Engineer: A proline sits in one of the helices at this site, with a glutamate next door and loops nearby. The target is a hydrogenase maturation protease from Cyanophyceae, or possibly one domain of it: MSQYLIIGYGNTLRGDDGVGVRVAETIATQQWPAVQVLAVHQLTPELAENIASAKGVIFVDAVPSDAATVEVQPLQPIEIEETLGHTGDPRAILSLVKVLYGCCPAAWWVLIPGRNFEFGEELSPVTEKCLQEAISIIKKFTIN

The starting binder is a nanobody: EVQLVESGGGLVQAGGSLRLSCVASGIGYSINVMAWYRQPPGNERDWVATIVKGYALYADSVKGRFTVSRDNAKNTLYLQMNSLEPEDTATYYCWDLRRKIWGQGTLVTVSS

Predicted starting complex, target first:
């Protein structure tokens, strides 16, 4: 039976850039049914098989922002002929999934505002608050 | 029946450059979605770069220093490695993501 796949990613040694990983790890400890959770420091081609077999995929990432709330964007694979140099943009991975498997599950980007990306493991207060908001949002996506 | 053969490895001083090639052969075979991986001595194989038609993805450790490209007419994948560091010392492998086949590897040694 297909499950939702949650991929939290980022560098946990660079302040708020670790929040995606922290969301994934927190969700994993809560043992949600019908969900697979992966926490990685970067998006790699090995993820393509997991994504291809998922009911839907949710990417959780930090974004430099003045915002105080979580943003959710639906994702589509990029056009094959576009050049993409964006580190951390999941559209490139989705394009890889589509090329390799002929299809791509429904996908969303959960973007958590980050303020501080300096060396360190601590999340800023706003990012910590948004971590809880993100978990709530993701739970609503996956309950069905 | 399908073979991937890497070449271009060798010894280079830190700060130097190398260009690796991966030639794909086989009846009716053409490269499509290809990747470079590397295995440092005594360690696991790590992803380096992937090329898909009009775009490329890079591991954070090599971004800005390495460039993957391909020549479809020659069925050849390339990895241009600039600003080499001793930590780049590894056996480099090409991998066909669709067919899940590995090349034999080519050794790169970066001396300090």

How does it sit on the target?

Analyst: Every structure and outcome here comes from a prediction, so real binding may differ. Numbering is sequential along each chain, with no antibody scheme. The binder's framework Trp47 rests against that proline, the target's Pro45, and its Tyr37 hydrogen-bonds to neighbouring Glu46. Its CDR loops meet a largely nonpolar helical stretch of the target, including Ala92, Leu96, Val99 and Leu100.

Engineer: All edits are to the binder. What happens with phenylalanine in place of Tyr58 in CDR2 and glutamine in place of Arg98 in CDR3?

Analyst: Predicted binding is about the same, so the start remains the running best. Tyr58 has no stable partner, while phenylalanine meets the target's Gly85. Glutamine gives up arginine's hydrogen bond to the target's Val99 backbone and lies against Leu100. Gains and losses may cancel.

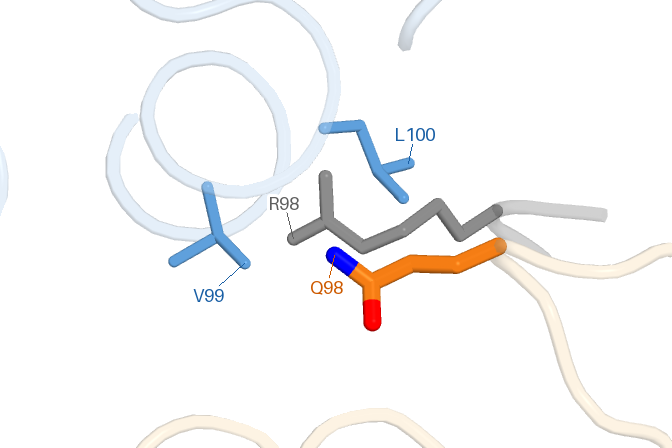
Glutamine in place of Arg98 near the target's Val99 and Leu100, with the old side chain gray, the new one orange and target residues blue. Here and below, any dashes link polar atoms that lie close in one sampled model; the description keeps to bonds found in a majority of the models.

Engineer: And aspartate in place of Asn32, in CDR1?

Analyst: This variant is predicted to bind better and becomes the running best. The edit adds a negative charge with little change in shape. Neither residue holds a steady contact with the target, so the contacts leave the gain unexplained.

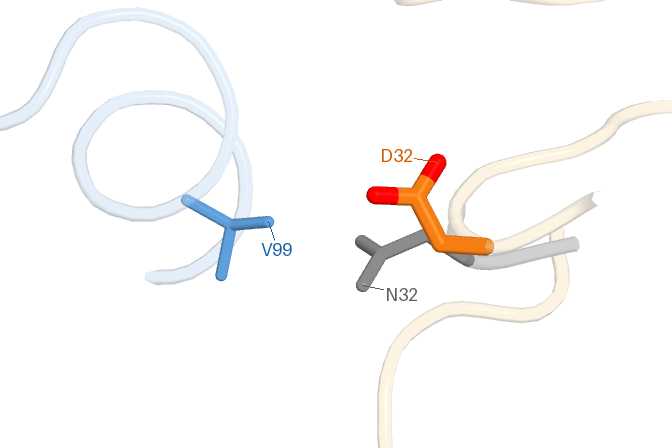
Aspartate in place of Asn32, with the target's Val99.

Engineer: Keeping Asp32, what about valine in place of Ala59 in CDR2, with phenylalanine in place of Arg98?

Analyst: The pair is predicted to be severely damaging. In the running best, Ala59 grazes the target's Gln42, while Arg98 bonds to the Val99 backbone and leans on Leu100. The variant has no reliable placement. Branching at 59 or a rigid ring at 98 could be hard to accommodate.

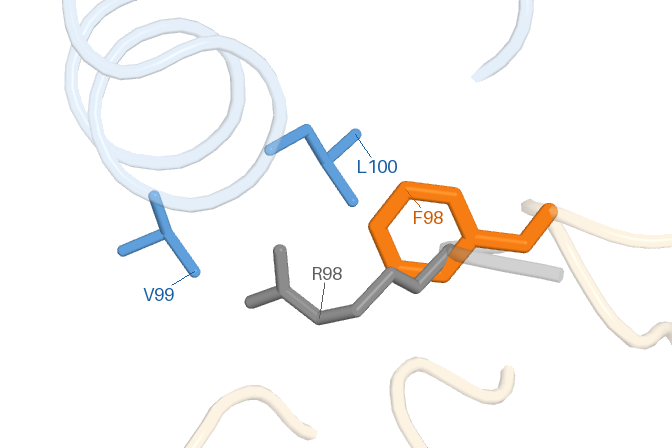
Phenylalanine in place of Arg98, with the target's Val99 and Leu100.

Engineer: Valine in place of Leu97 and leucine in place of Arg98, both in CDR3?

Analyst: Predicted binding is far weaker, and the binder's position becomes uncertain. Leu97 normally reaches the target's Pro45, Leu96 and Leu100. Shorter valine may not span that nonpolar patch, though arginine's backbone bond is removed at the same time.

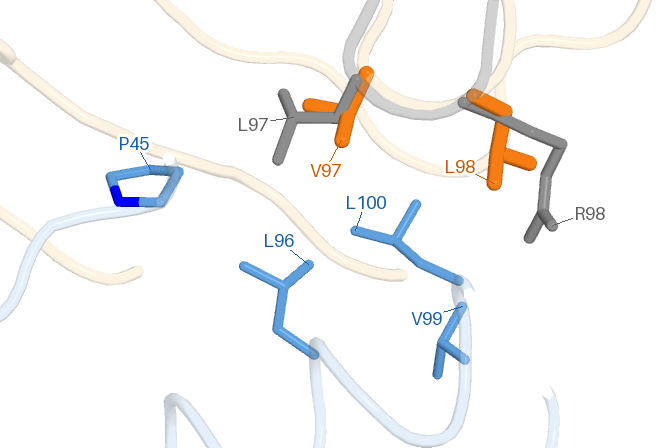
Valine in place of Leu97 and leucine in place of Arg98, laid onto the earlier pose beside the target's Pro45, Leu96, Val99 and Leu100.

Engineer: How does phenylalanine in place of Gly54, in CDR2, fare with isoleucine in place of Arg98?

Analyst: The modelled interface deteriorates. The ring lies against the target's Glu81, which glycine only brushes, but isoleucine keeps little hold on Val99 and Leu100. The binder's Tyr37 also stops packing against Glu46. A nonpolar ring offers a carboxylate little, so it may not repay these losses.

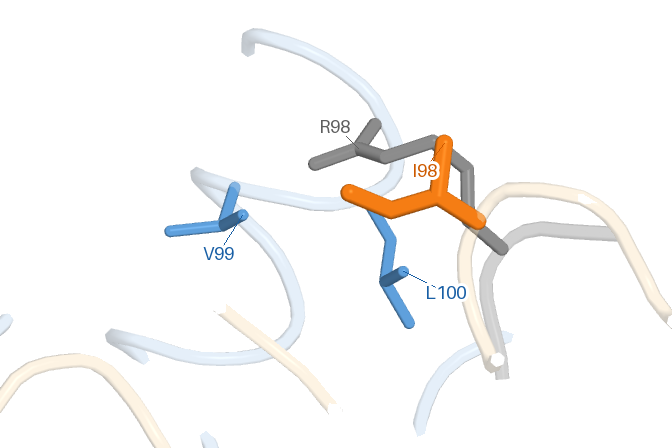
Isoleucine in place of Arg98, with the target's Val99 and Leu100.

Engineer: Proline in place of Arg98, on its own?

Analyst: That is predicted to bind much worse. The contacts with the target's Val99 and Leu100 give way to a complex too uncertain to interpret. Proline restricts the backbone and lacks an amide hydrogen, so it may distort CDR3.

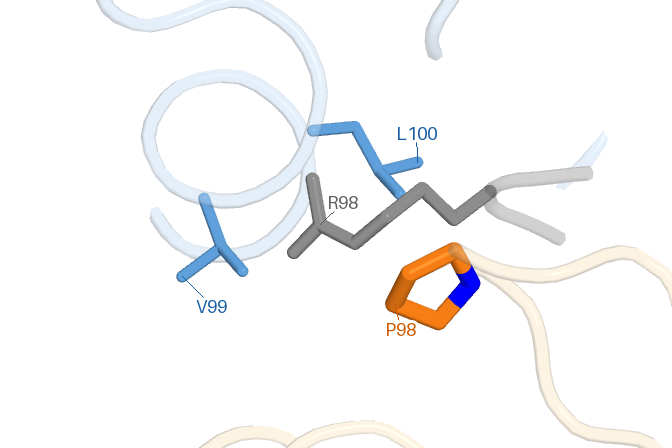
Proline in place of Arg98, with the target's Val99 and Leu100.

Engineer: What of tryptophan in place of Thr50, in CDR2, plus threonine in place of Arg98?

Analyst: Predicted binding is weaker. Thr50 scarcely reaches the target's Pro45, whereas tryptophan covers Pro45, Ala92, Ile93 and Leu96. However, the binder shifts, its Val52 and Lys53 leave Val99, and Thr98 only skims Val99 and Leu100. The large ring may displace the binder, or threonine may be the liability.

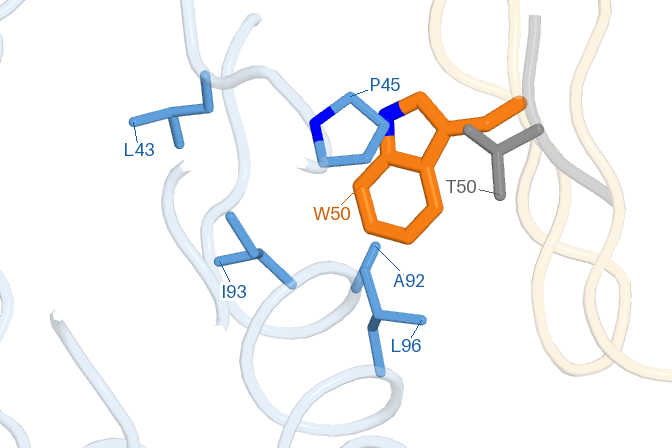
Tryptophan in place of Thr50, with the target's Leu43, Pro45, Ala92, Ile93 and Leu96.

Engineer: In CDR3, methionine in place of Leu97 and valine in place of Lys100?

Analyst: These edits are predicted to be damaging, and no dependable arrangement emerges. Valine cannot replace lysine's salt bridge to the target's Glu49, and flexible methionine may fit Pro45, Leu96 and Leu100 less snugly than leucine. Either could be responsible.

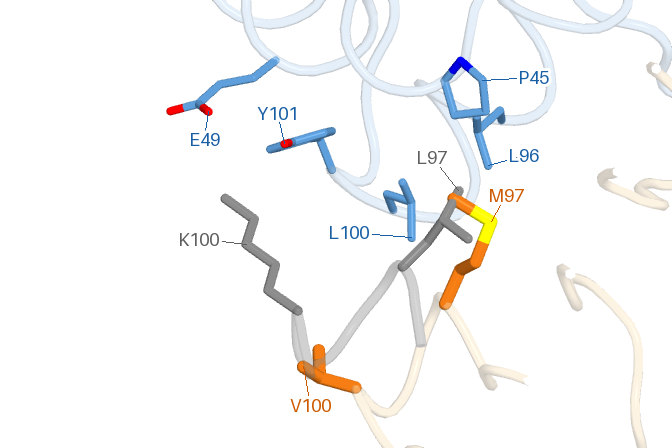
Methionine in place of Leu97 and valine in place of Lys100, with the target's Pro45, Glu49, Leu96, Leu100 and Tyr101.

Engineer: Tyrosine in place of Thr50, together with serine in place of Gly54?

Analyst: The modelled interface improves, making this the running best. Tyrosine settles against the target's Pro45 and Leu96, apparently filling space that threonine leaves open. Serine hydrogen-bonds to Glu81, a natural partner for a hydroxyl, and the binder's Tyr55 gains a bond to Ser95. Both edits carry forward, and the credit cannot be divided.

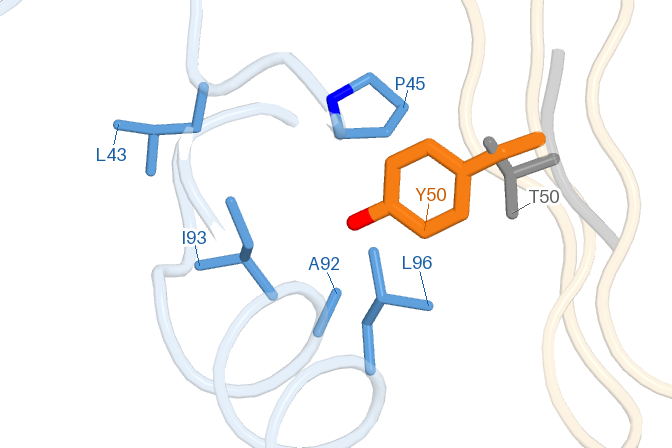
Tyrosine in place of Thr50, with the target's Leu43, Pro45, Ala92, Ile93 and Leu96.

Engineer: Also in CDR2, isoleucine in place of Tyr55 and serine in place of Leu57?

Analyst: Predicted binding is stronger, and both edits join the running best. Tyr55 touches the target's Leu84 and bonds to Ser95; isoleucine drops that bond but nestles among nonpolar Ile78, Leu84 and Ala92. Serine mostly lets go of Ala92, which leucine covered. Meanwhile the binder's Tyr50 gains contact with Ala92 and a hydrogen bond to the Ile93 backbone. Perhaps the smaller side chains let it seat more closely.

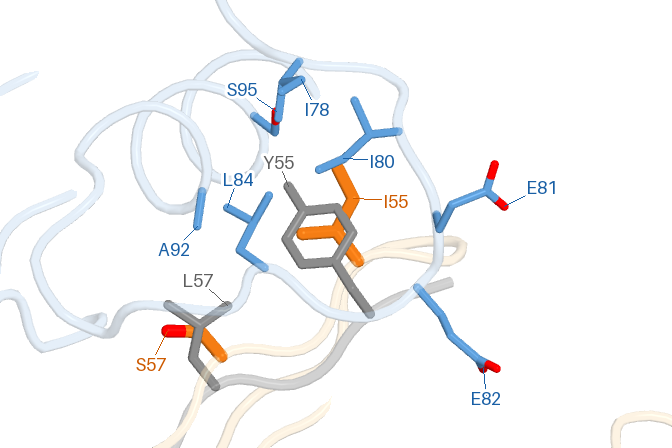
Isoleucine in place of Tyr55 and serine in place of Leu57, with the target's Ile78, Leu84, Ala92 and Ser95.

Engineer: Then alanine in place of Ile55 and glycine in place of Ala59?

Analyst: The variant is predicted to bind worse. Alanine keeps the target's Leu84 but loses Ile78 and Ala92. Glycine, like Ala59, only brushes Gln42, and adds a faint touch on Thr87. Lost nonpolar contact at 55 seems the likelier cause, though glycine may also loosen the backbone.

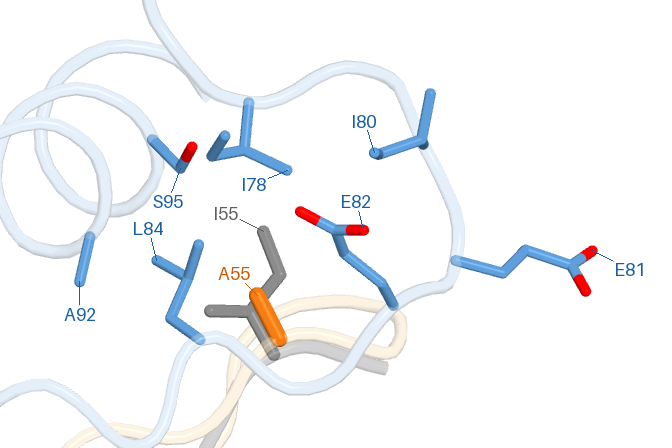
Alanine in place of Ile55, with the target's Ile78, Leu84 and Ala92.

Engineer: Aspartate in place of Arg98, with nothing else changed?

Analyst: The edit is predicted to be tolerated, with no clear gain, so the running best stands. Aspartate loses the bond to the target's Val99 backbone but stays against Leu100. Neither that bond nor the positive charge appears essential in this design.

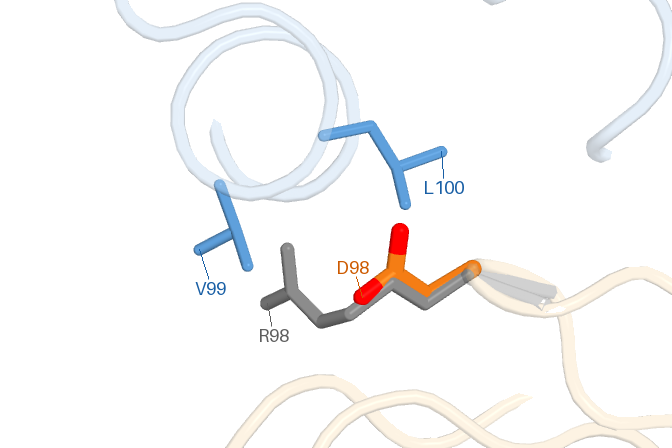
Aspartate in place of Arg98, with the target's Val99 and Leu100.

Engineer: Histidine in place of Ser54, alongside glutamine in place of Arg98?

Analyst: Predicted binding is essentially unchanged, and neither edit is kept. In the running best, Ser54 now only grazes the target's Glu81 and Glu82, while histidine rests on Glu81. Glutamine again keeps Leu100 without the Val99 bond. Both positions seem to accept other polar residues.

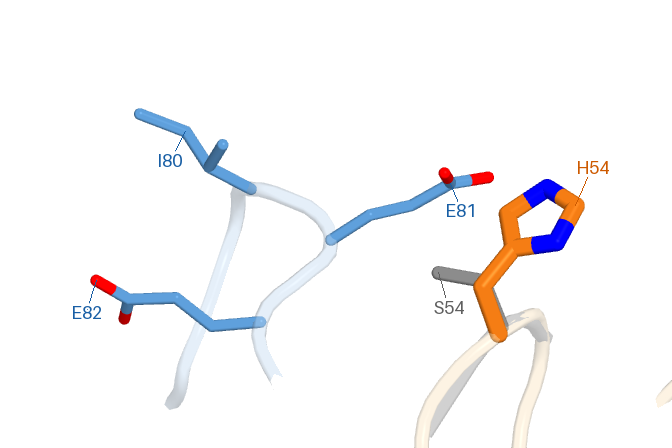
Histidine in place of Ser54, with the target's Ile80, Glu81 and Glu82.

Engineer: Lysine in place of Tyr50 and glycine in place of Ser54?

Analyst: The variant is predicted to bind far worse and cannot be placed with confidence. Tyr50 covers the target's Pro45, Ala92 and Leu96 and bonds to the backbone of Ala92 and Ile93. Lysine would bring a charge into those nonpolar surroundings. Since Ser54 contacts so little, position 50 is the main suspect.

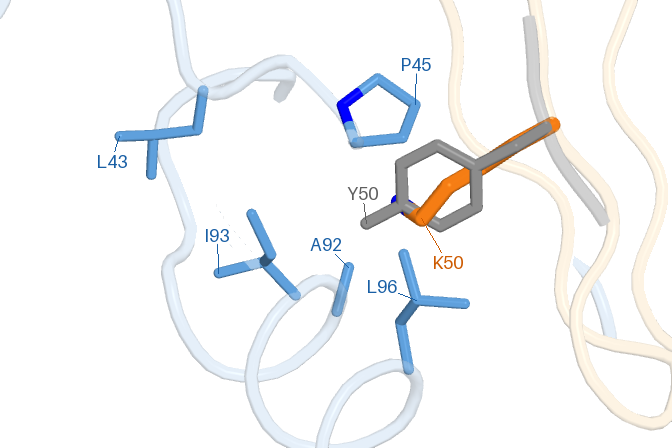
Lysine in place of Tyr50, laid onto the earlier pose beside the target's Pro45, Ala92, Ile93 and Leu96.

Engineer: Glutamate in place of Tyr50, with lysine in place of Arg98?

Analyst: The modelled interface deteriorates sharply. Glutamate hardly reaches the target's Pro45, Ala92 and Leu96, and tyrosine's backbone bonds vanish. The binder's Ile55 loses Ala92, and its Trp47 loses Gln42. Lys98 keeps only Leu100, as the tolerated aspartate does, which suggests the trouble lies at 50.

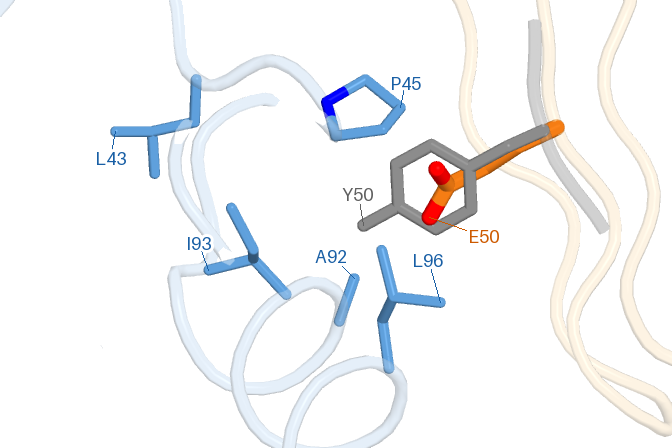
Glutamate in place of Tyr50, with the target's Pro45, Ala92, Ile93 and Leu96.

Engineer: And isoleucine in place of Tyr50, with methionine in place of Arg98?

Analyst: Predicted binding is weaker. Isoleucine retains the target's Pro45 and Leu96 but loses Ala92 and the backbone bonds, while methionine keeps only Leu100. The binder shifts, forming some new contacts but pulling its Ile55 off Ile78. Nonpolar character at 50 seems insufficient without tyrosine's reach and hydroxyl, though methionine may contribute.

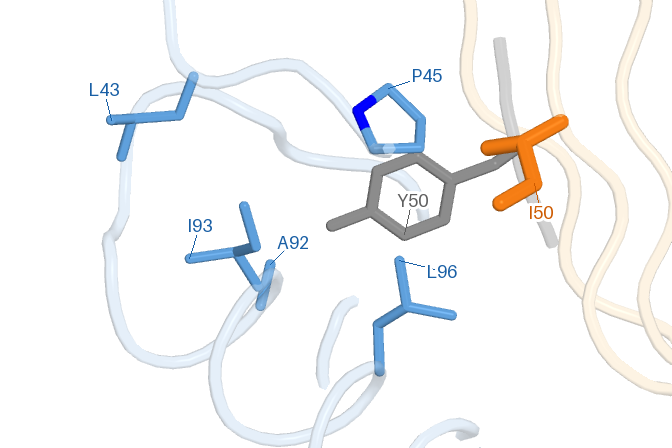
Isoleucine in place of Tyr50, with the target's Pro45, Ala92, Ile93 and Leu96.

Engineer: Which design is best overall?

Analyst: The one carrying Asp32, Tyr50, Ser54, Ile55 and Ser57. It is predicted to bind far better than the start, with a confidently modelled interface. Its sequence is: EVQLVESGGGLVQAGGSLRLSCVASGIGYSIDVMAWYRQPPGNERDWVAYIVKSIASYADSVKGRFTVSRDNAKNTLYLQMNSLEPEDTATYYCWDLRRKIWGQGTLVTVSS

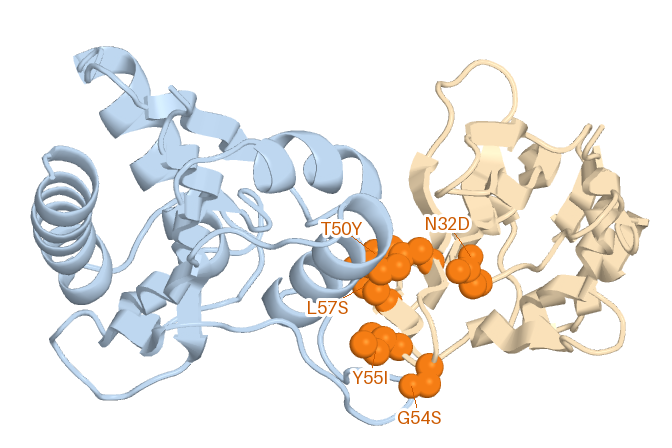
The final complex, with the target pale blue, the binder pale orange and side chains that differ from the start as orange spheres.

Engineer: So what does this target want from a binder?

Analyst: The predictions favor tyrosine at binder position 50, with its ring against the target's Pro45, Ala92 and Leu96 and hydrogen bonds to the helix backbone. They favor a nonpolar residue of isoleucine's size at 55, reaching Ile78, Leu84 and Ala92, paired with a small serine at 57. Aspartate is preferred to asparagine at 32, for unclear reasons.

Around these, the favored design keeps binder Leu97 against the target's Pro45 and Leu96, Val33 against Leu100, and Val52 and Lys53 against Val99. Framework Tyr37, Trp47, Asp60 and Lys63 hold the target's Glu46, Pro45, Gln42 and Gly85, though their importance is untested. Position 54 accepts serine or histidine, and 98 accepts arginine, glutamine or aspartate.

The clearest thing to avoid is proline at 98. On evidence from paired edits only, the predictions also disfavor either charge at 50, alanine at 55, replacing Leu97, and nonpolar residues or threonine at 98.